The target is a CdiI immunity protein domain-containing protein from Pseudomonas.

Target sequence: MYEYVEYVLANYFNVAIGYSEGEAVSILRVHLASNPTLFIGVRAHVKRAFGDENFSWKEALSRNDVVTFESESEAREYAQNLLWSQVLKL

Starting minibinder: SQHEQLLNKMAGLAQETRKKKRQTSFEMSKDPGNEKLRRLAELFAKVADLLQKTVTILKTQPNFAIALGQTTPLRKEAQQTLEEAAAVES

Co-folded model of the target and the binder:
């Protein structure tokens, strides 16, 4: 269970929130910089989720209404670019 | 009400279009010479913009007859643009 991953997807990247992808990244980064507990949780959960073979990025993106991909590998690549690279700068 | 039903329908379509735009833009970033993907991304961006304008009018204009008149041309153009996108995909 990666509740910080779910939180970020649902509250920043869900299309119902209305942010563009770039706006969502910018706002989230501001919030992470000002909230160390949130930052630590998000960073830890993102790292663990990418190392967890039982966690599906395709399912996580779909259930949080972020984006839908046909393949797990495309979804994982999208999430890596979004969360690993753009949000966390890893 | 007819006003609420139309608002919910347009908001839902706007959200689905935003997901399609994200999917297409990501695929285009992986295949930048693909003119089909570039065209699809442009068409989905146009639809998303038209539908967001429609949603904004429906949310802020309390008179349904006026709101319907103001949004009908936007909705028609959005539908035509989606038909164009379907043709490009085929």
């Amino acid at each position: 269970m990666y509740e910080y991953v779910e939180y970020v997807l649902a509250n920043y990247f869900n299309v119902a929130i209305g942010y563009s992808e770039g706006e969502a990244v910018s706002i989230l980064r501001v919030h992470l910089a000002s909230n160390p507990t949130l930052f630590i949780g998000v960073r830890a959960h993102v790292k663990r989720a990418f190392g967890d073979e039982n966690f599906s990025w395709k399912e996580a993106l779909s259930r949080n209404d972020v984006v839908t991909f046909e393949s797990e590998s495309e979804a994982r690549e999208y999430a890596q670019n979004l969360l690993w690279s753009q949000v966390l700068k890893l | 009400s007819q006003h609420e039903q139309l608002l919910n329908k347009m908001a839902g379509l706007a959200q689905e279009t935003r997901k399609k735009k994200r999917q297409t833009s990501f695929e285009m970033s992986k295949d930048p010479g693909n003119e089909k993907l570039r065209r699809l991304a442009e068409l989905f961006a146009k639809v998303a913009d038209l539908l967001q304008k429609t949603v904004t009018i429906l949310k802020t204009q309390p008179n349904f007859a006026i709101a319907l008149g103001q949004t009908t041309p936007l909705r028609k153009e959005a539908q035509q643009t989606l038909e164009e996108a379907a043709a490009v995909e085929s």

All structures and binding outcomes here are computed rather than measured.

The first design carries Q23W and F26Y in the binder's first helix, and its predicted binding underperforms the starting sequence. Trp23 still rests against target Phe69 but loses the hydrogen bond Gln23 makes to the target's Thr68 backbone. Tyr26 trades packing against target Glu77 for a hydrogen bond to it. The lost backbone bond is a plausible cost, though either replacement could be responsible. The start remains the working design.

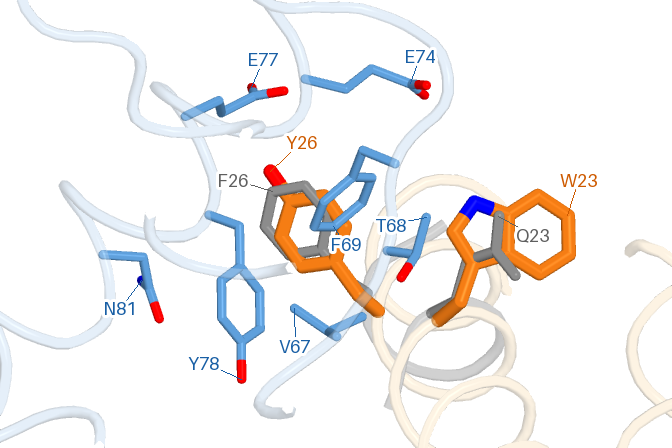
Q23W and F26Y near target Thr68, Phe69, Glu77 and Tyr78, with old side chains in gray, new ones in orange and target residues in blue. Here and below, any dashes link polar atoms that lie close in one sampled model; the description keeps to bonds found in a majority of the models.

The predicted outcome for E27R, compared with the working design, is a large gain. Glu27, on the binder's first helix, puts a negative charge beside target Glu74. Arg27 instead lies against Glu74 and forms salt bridges with it and with target Glu70. Turning repulsion into attraction probably explains the gain, even though binder Lys30 gives up its own bridge to Glu74. E27R is carried forward.

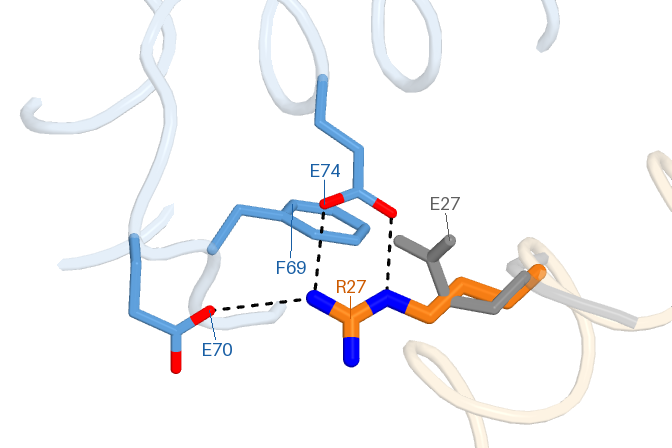
E27R with target Phe69, Glu70 and Glu74.

Put simply, K21D with Q80E is predicted to make the binder stick more tightly. Neither position, in the first and third helices respectively, has a stable contact with the target before or after. Elsewhere, binder Arg18 picks up target Ser20 and binder Gln52 picks up target Gly18, while other contacts drop away. These shifts don't clearly explain the improvement. Both replacements join the working design.

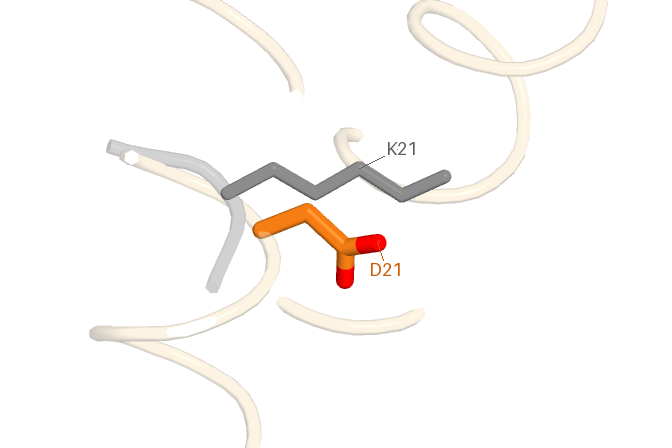
K21D, with no target residue near enough to draw.

Together, R27N and K30E appear highly detrimental to predicted binding. In the working design, Arg27 pairs with target Glu74 and Lys30 with target Glu77. The variant cannot be placed reliably on the target, so there are no new contacts to read. The likely trouble is electrostatic: both positive charges disappear, and a negative one arrives opposite an acidic helix.

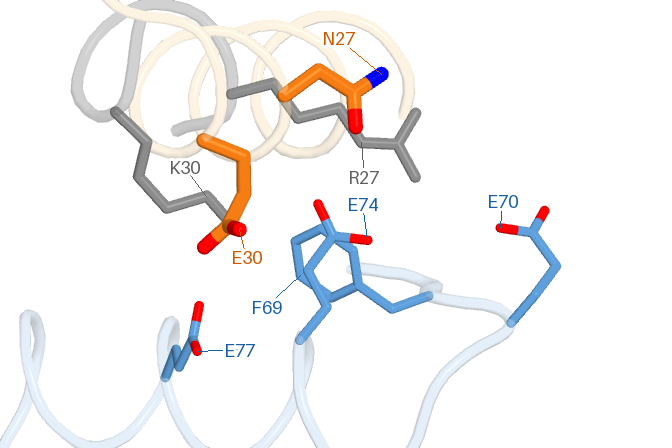
R27N and K30E laid onto the earlier design's pose, near target Glu70, Glu74 and Glu77.

The design with R22N and Q52L falls far short of the working design in predicted binding. Binder Arg22 normally hydrogen bonds to the target backbone at Phe13, Tyr19 and Val66 and leans on Val67 and Tyr78, while Gln52 reaches target Gly18 from the second helix. Again the variant's placement is uncertain. Asparagine is probably too short to span arginine's partners, but the two replacements can't be separated here.

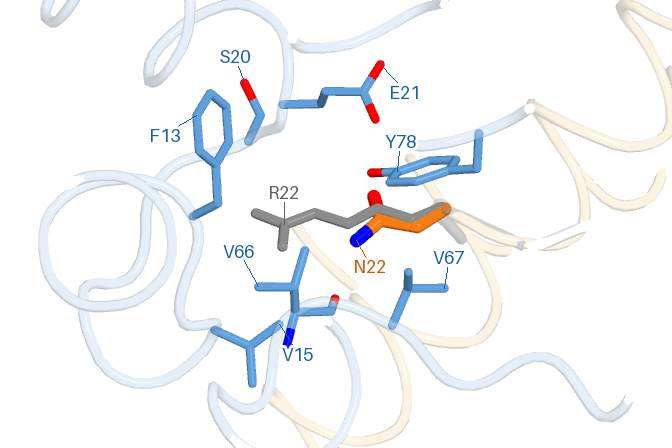
R22N superimposed on the earlier design's pose, with target Phe13, Val66, Val67 and Tyr78.

For Q52S alone, the computed result against the working design is a loss. Binder Gln52 touches Gly18 in a target loop, whereas Ser52 makes no lasting contact. Glycine leaves its backbone exposed to any side chain long enough to lie across it, and serine presumably lacks that reach. Gln52 stays.

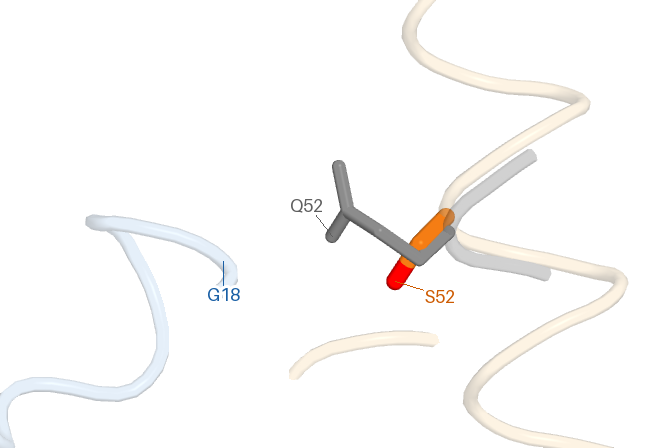
Q52S beside target Gly18.

In plain terms, Q23H is expected to loosen the binder's hold. His23 keeps the contact with target Phe69 but not glutamine's hydrogen bond to the Thr68 backbone. Binder Lys19 and Arg27 also lose their packing against target Val67 and Glu74, respectively. Tryptophan drops the same hydrogen bond, which suggests that a flexible amide meets this backbone more easily than a ring does.

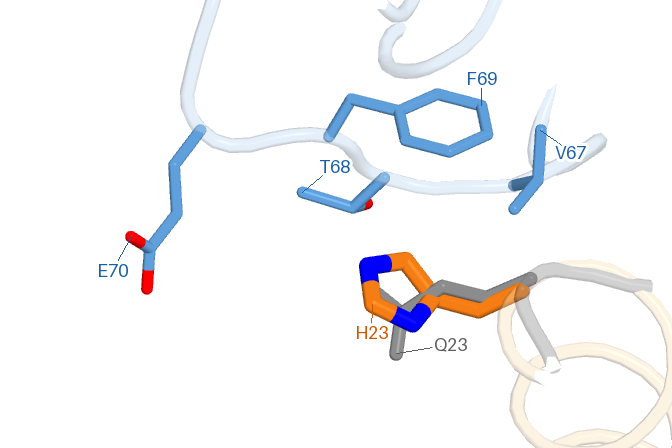
Q23H alongside target Val67, Thr68, Phe69 and Glu70.

The pair T24S and V47A appears beneficial to modelled binding. Both replacements trim a side chain, one in the binder's first helix and one in its second, and neither position holds a contact with the target in either form. A subtle adjustment in how the helices sit is conceivable, but the contacts offer no explanation. Both are kept, alongside E27R, K21D and Q80E.

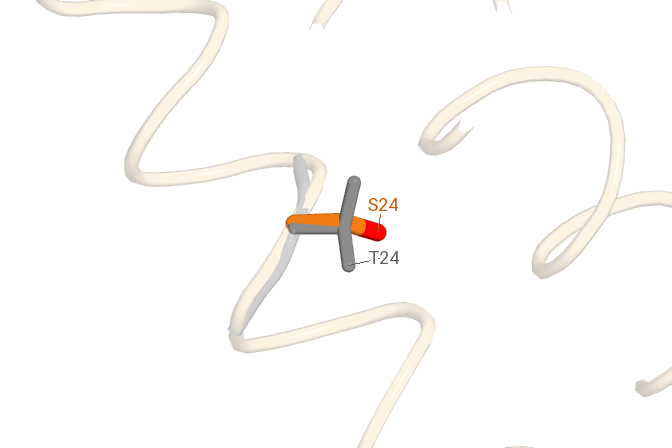
T24S, which has no target residue within drawing distance.

With Q15L and R22Q, predicted binding underperforms the updated working design by a wide margin. In the first helix, Leu15 keeps target Val15 and exchanges Ala16 for Asp65. Gln22 retains only target Val67, with none of arginine's backbone hydrogen bonds. Binder Arg18, Lys19 and Gln52 shed contacts too. Losing the Arg22 network seems the likeliest cause, although Leu15 may contribute.

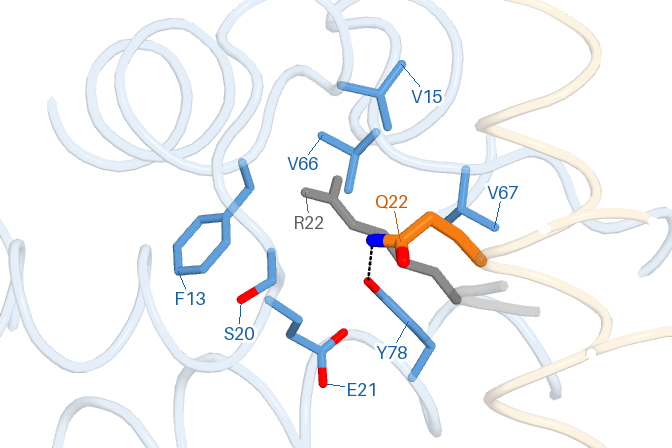
R22Q among target Phe13, Val66, Val67 and Tyr78.

The modelled outcome for R18Y with R27E, relative to the working design, is a large loss. Binder Tyr18 keeps arginine's contacts with target Val15 and Ser20, adds Gly18 and Tyr19, and hydrogen bonds to the Gly18 backbone. Glu27, however, loses the salt bridge to target Glu74, and binder Lys30 loses its bridge to Glu77. Given how much E27R helps alone, reversing it probably outweighs anything the tyrosine offers.

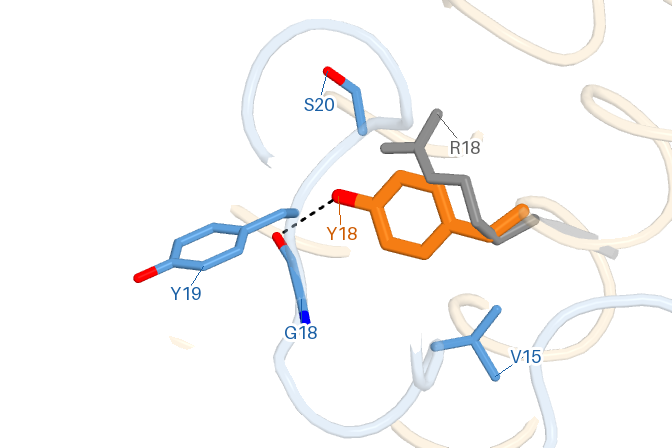
R18Y next to target Val15, Gly18, Tyr19 and Ser20.

Simply put, Q23L plus F26N makes the binder stick much less tightly in the prediction. Leu23 touches target Val67 and Phe69, but its side chain cannot hydrogen bond to Thr68. Binder Phe26 nestles among target Phe69, Glu77, Tyr78 and Asn81, whereas Asn26 reaches only the aromatic residues. A small polar group is likely a poor substitute for a ring here, though both replacements remove something.

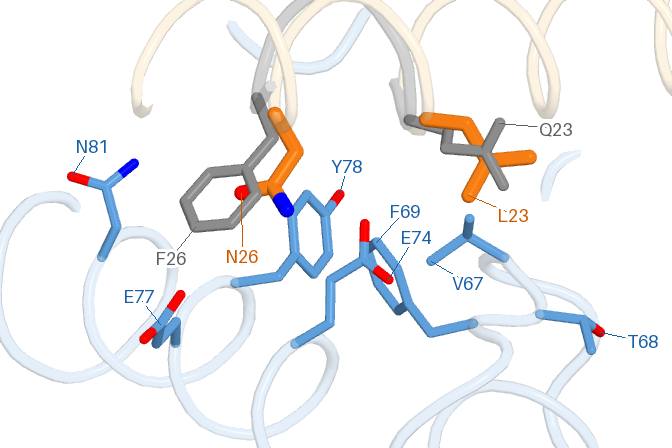
Q23L and F26N facing target Val67, Thr68, Phe69, Tyr78 and Asn81.

Combining Q15N and K19W looks strongly detrimental to computed binding. The shorter Asn15 holds on to target Val15 but not Ala16. Trp19, a helical turn away, adds contact with target Val67 and a hydrogen bond to the Asp65 backbone, but gives up lysine's salt bridge to Asp65. That charge pair may be worth more than the added bulk, although the lost Ala16 contact could also matter.

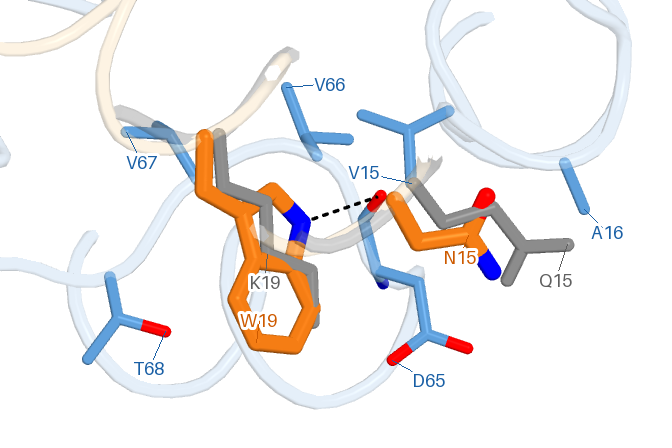
Q15N and K19W with target Val15, Ala16, Asp65 and Val67.

The design carrying Q15Y and R22W trails the working design in predicted binding. Tyr15 adds a hydrogen bond to target Asp65, while binder Lys19 loses its salt bridge to that residue. Trp22 spreads over target Phe13, Val15, Ser20, Glu21, Val66 and Val67 without making arginine's backbone hydrogen bonds. Broader contact apparently fails to repay the polar interactions given up.

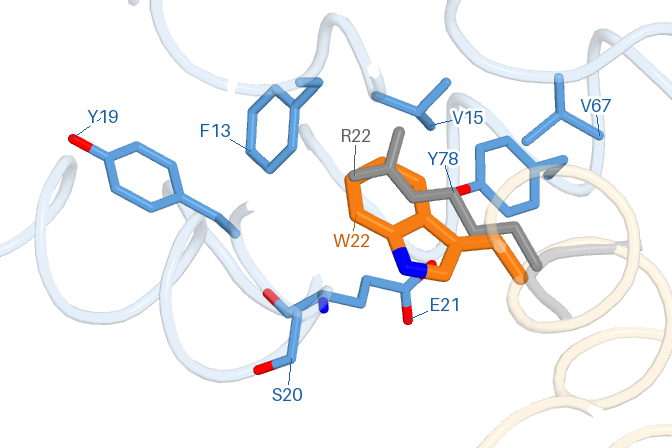
R22W surrounded by target Phe13, Val15, Tyr19, Ser20, Glu21 and Val67.

For F26Y with Q52W, the predicted result against the working design is a loss. Tyr26 hydrogen bonds to target Glu77 but no longer touches Asn81, and binder Lys30 loses its bridge to Glu77. Trp52 keeps target Gly18 and adds Ala16. The new hydroxyl may fit this site less well than a bare ring, but F26Y has a companion replacement in both designs that carry it, so that remains a guess.

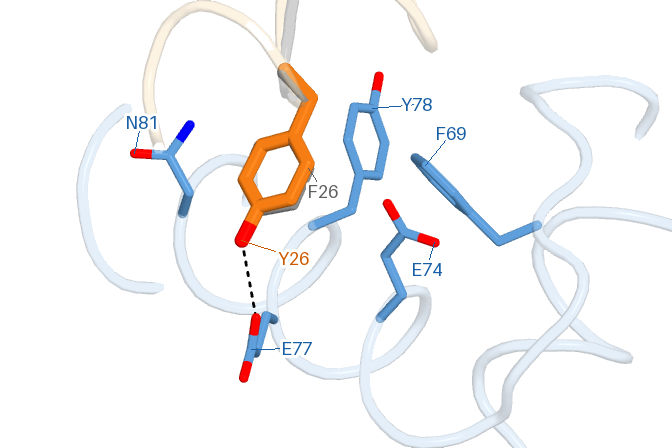
F26Y against target Phe69, Glu77, Tyr78 and Asn81.

In short, Q15W and Q52L are expected to weaken the binder's grip. Trp15 meets the same target residues as glutamine, Val15 and Ala16, so its size brings no new partner. Leu52 only grazes target Gly18. Binder Arg18 also loses target Ser20, and Arg22 loses Tyr78. Poorer contact at Gly18 would agree with the Q52S result, without ruling out a cost from the tryptophan.

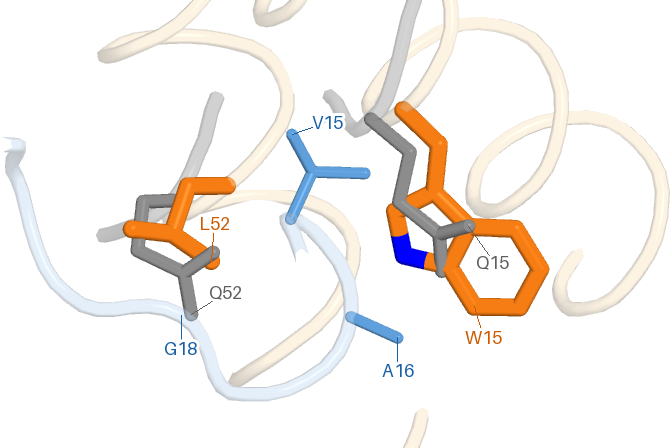
Q15W and Q52L near target Val15, Ala16 and Gly18.

On its own, F26I appears very damaging to predicted binding. Ile26 still touches target Phe69, Glu77 and Tyr78, but not Asn81. Binder Arg22 loses its hydrogen bond to the target's Tyr19 backbone, and Arg27 its packing against Glu74. Hydrophobicity alone seems insufficient: a short, beta-branched side chain probably cannot fill the space that a flat ring occupies beside the target's aromatics.

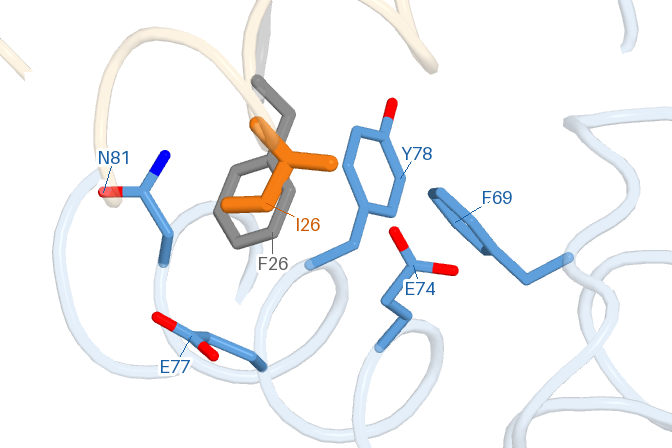
F26I amid target Phe69, Glu77, Tyr78 and Asn81.

The design with Q23M and F26L underperforms the working design in modelled binding. Met23 keeps target Phe69 and loses the Thr68 backbone bond. Leu26 retains target Phe69, Glu77 and Tyr78 and exchanges Asn81 for Glu74, while binder Arg22 again loses its bond to Tyr19. The drop is smaller than with F26I, so leucine may approximate phenylalanine's shape better than isoleucine does.

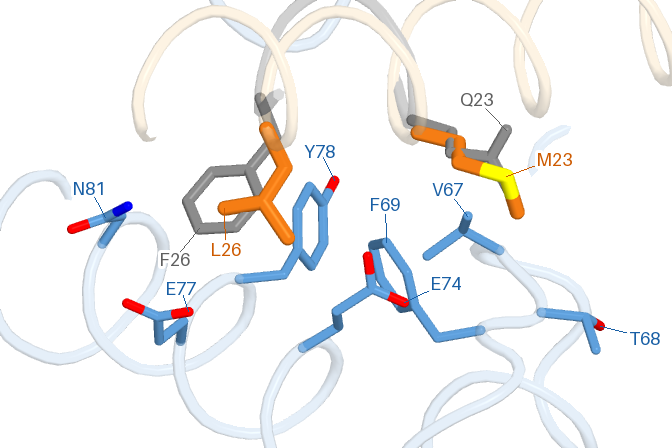
Q23M and F26L with target Thr68, Phe69, Glu74, Glu77 and Tyr78.

The computed outcome for R22L, set against the working design, is a loss. Leu22 sits against target Glu21 and Val67, but its side chain has no donors for the backbone of Phe13, Tyr19 or Val66, and the Tyr78 contact goes too. This single replacement shows that binder Arg22 matters to the prediction in itself, most likely through those hydrogen bonds.

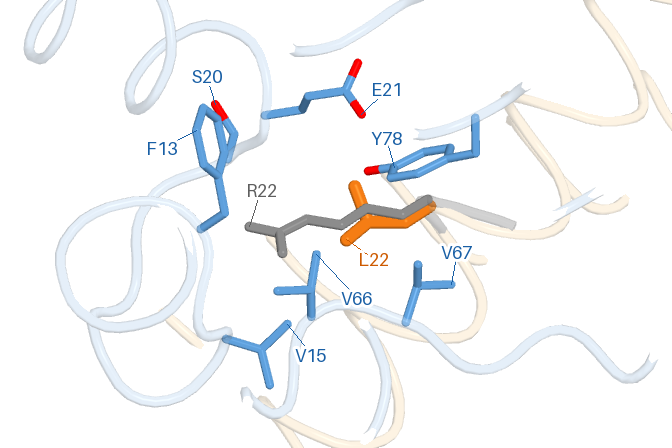
R22L beside target Phe13, Glu21, Val66, Val67 and Tyr78.

The best design overall carries K21D, T24S, E27R, V47A and Q80E. It is predicted to bind far better than the start, and its interface is modelled with confidence.

Final sequence: SQHEQLLNKMAGLAQETRKKDRQSSFRMSKDPGNEKLRRLAELFAKAADLLQKTVTILKTQPNFAIALGQTTPLRKEAQETLEEAAAVES

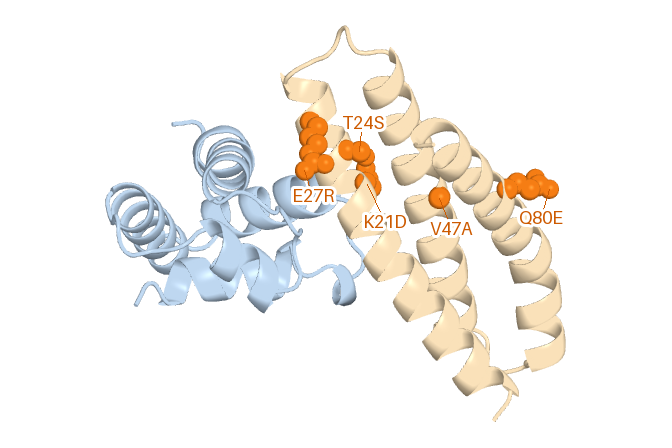
The whole final complex, with the target in pale blue, the binder in pale orange and side chains that differ from the start as orange spheres.

For this target, the predictions favor a binder whose first helix combines charge pairing, backbone hydrogen bonds and an aromatic anchor. Binder positions 27 and 30 do best with positive side chains facing target Glu74 and Glu77, and arginine at 27 is the clearest single improvement. Lys19 supplies a similar pairing with target Asp65. Position 22 favors arginine, which reaches the target backbone at Phe13, Tyr19 and Val66, and position 23 favors glutamine for the Thr68 backbone. Position 26 favors phenylalanine against target Phe69 and Tyr78.

Binder Gln15, Arg18 and Gln52 cover the target's stretch from Val15 to Ser20, though only Gln52 is tested alone. The replacements at 21, 24, 47 and 80 help as pairs, for reasons the contacts leave open. The predictions argue against acidic residues opposite the target's acidic helix, against smaller side chains at 26 or 52, and against trading a salt bridge or backbone hydrogen bond for bulk, even when the larger residue touches more of the target.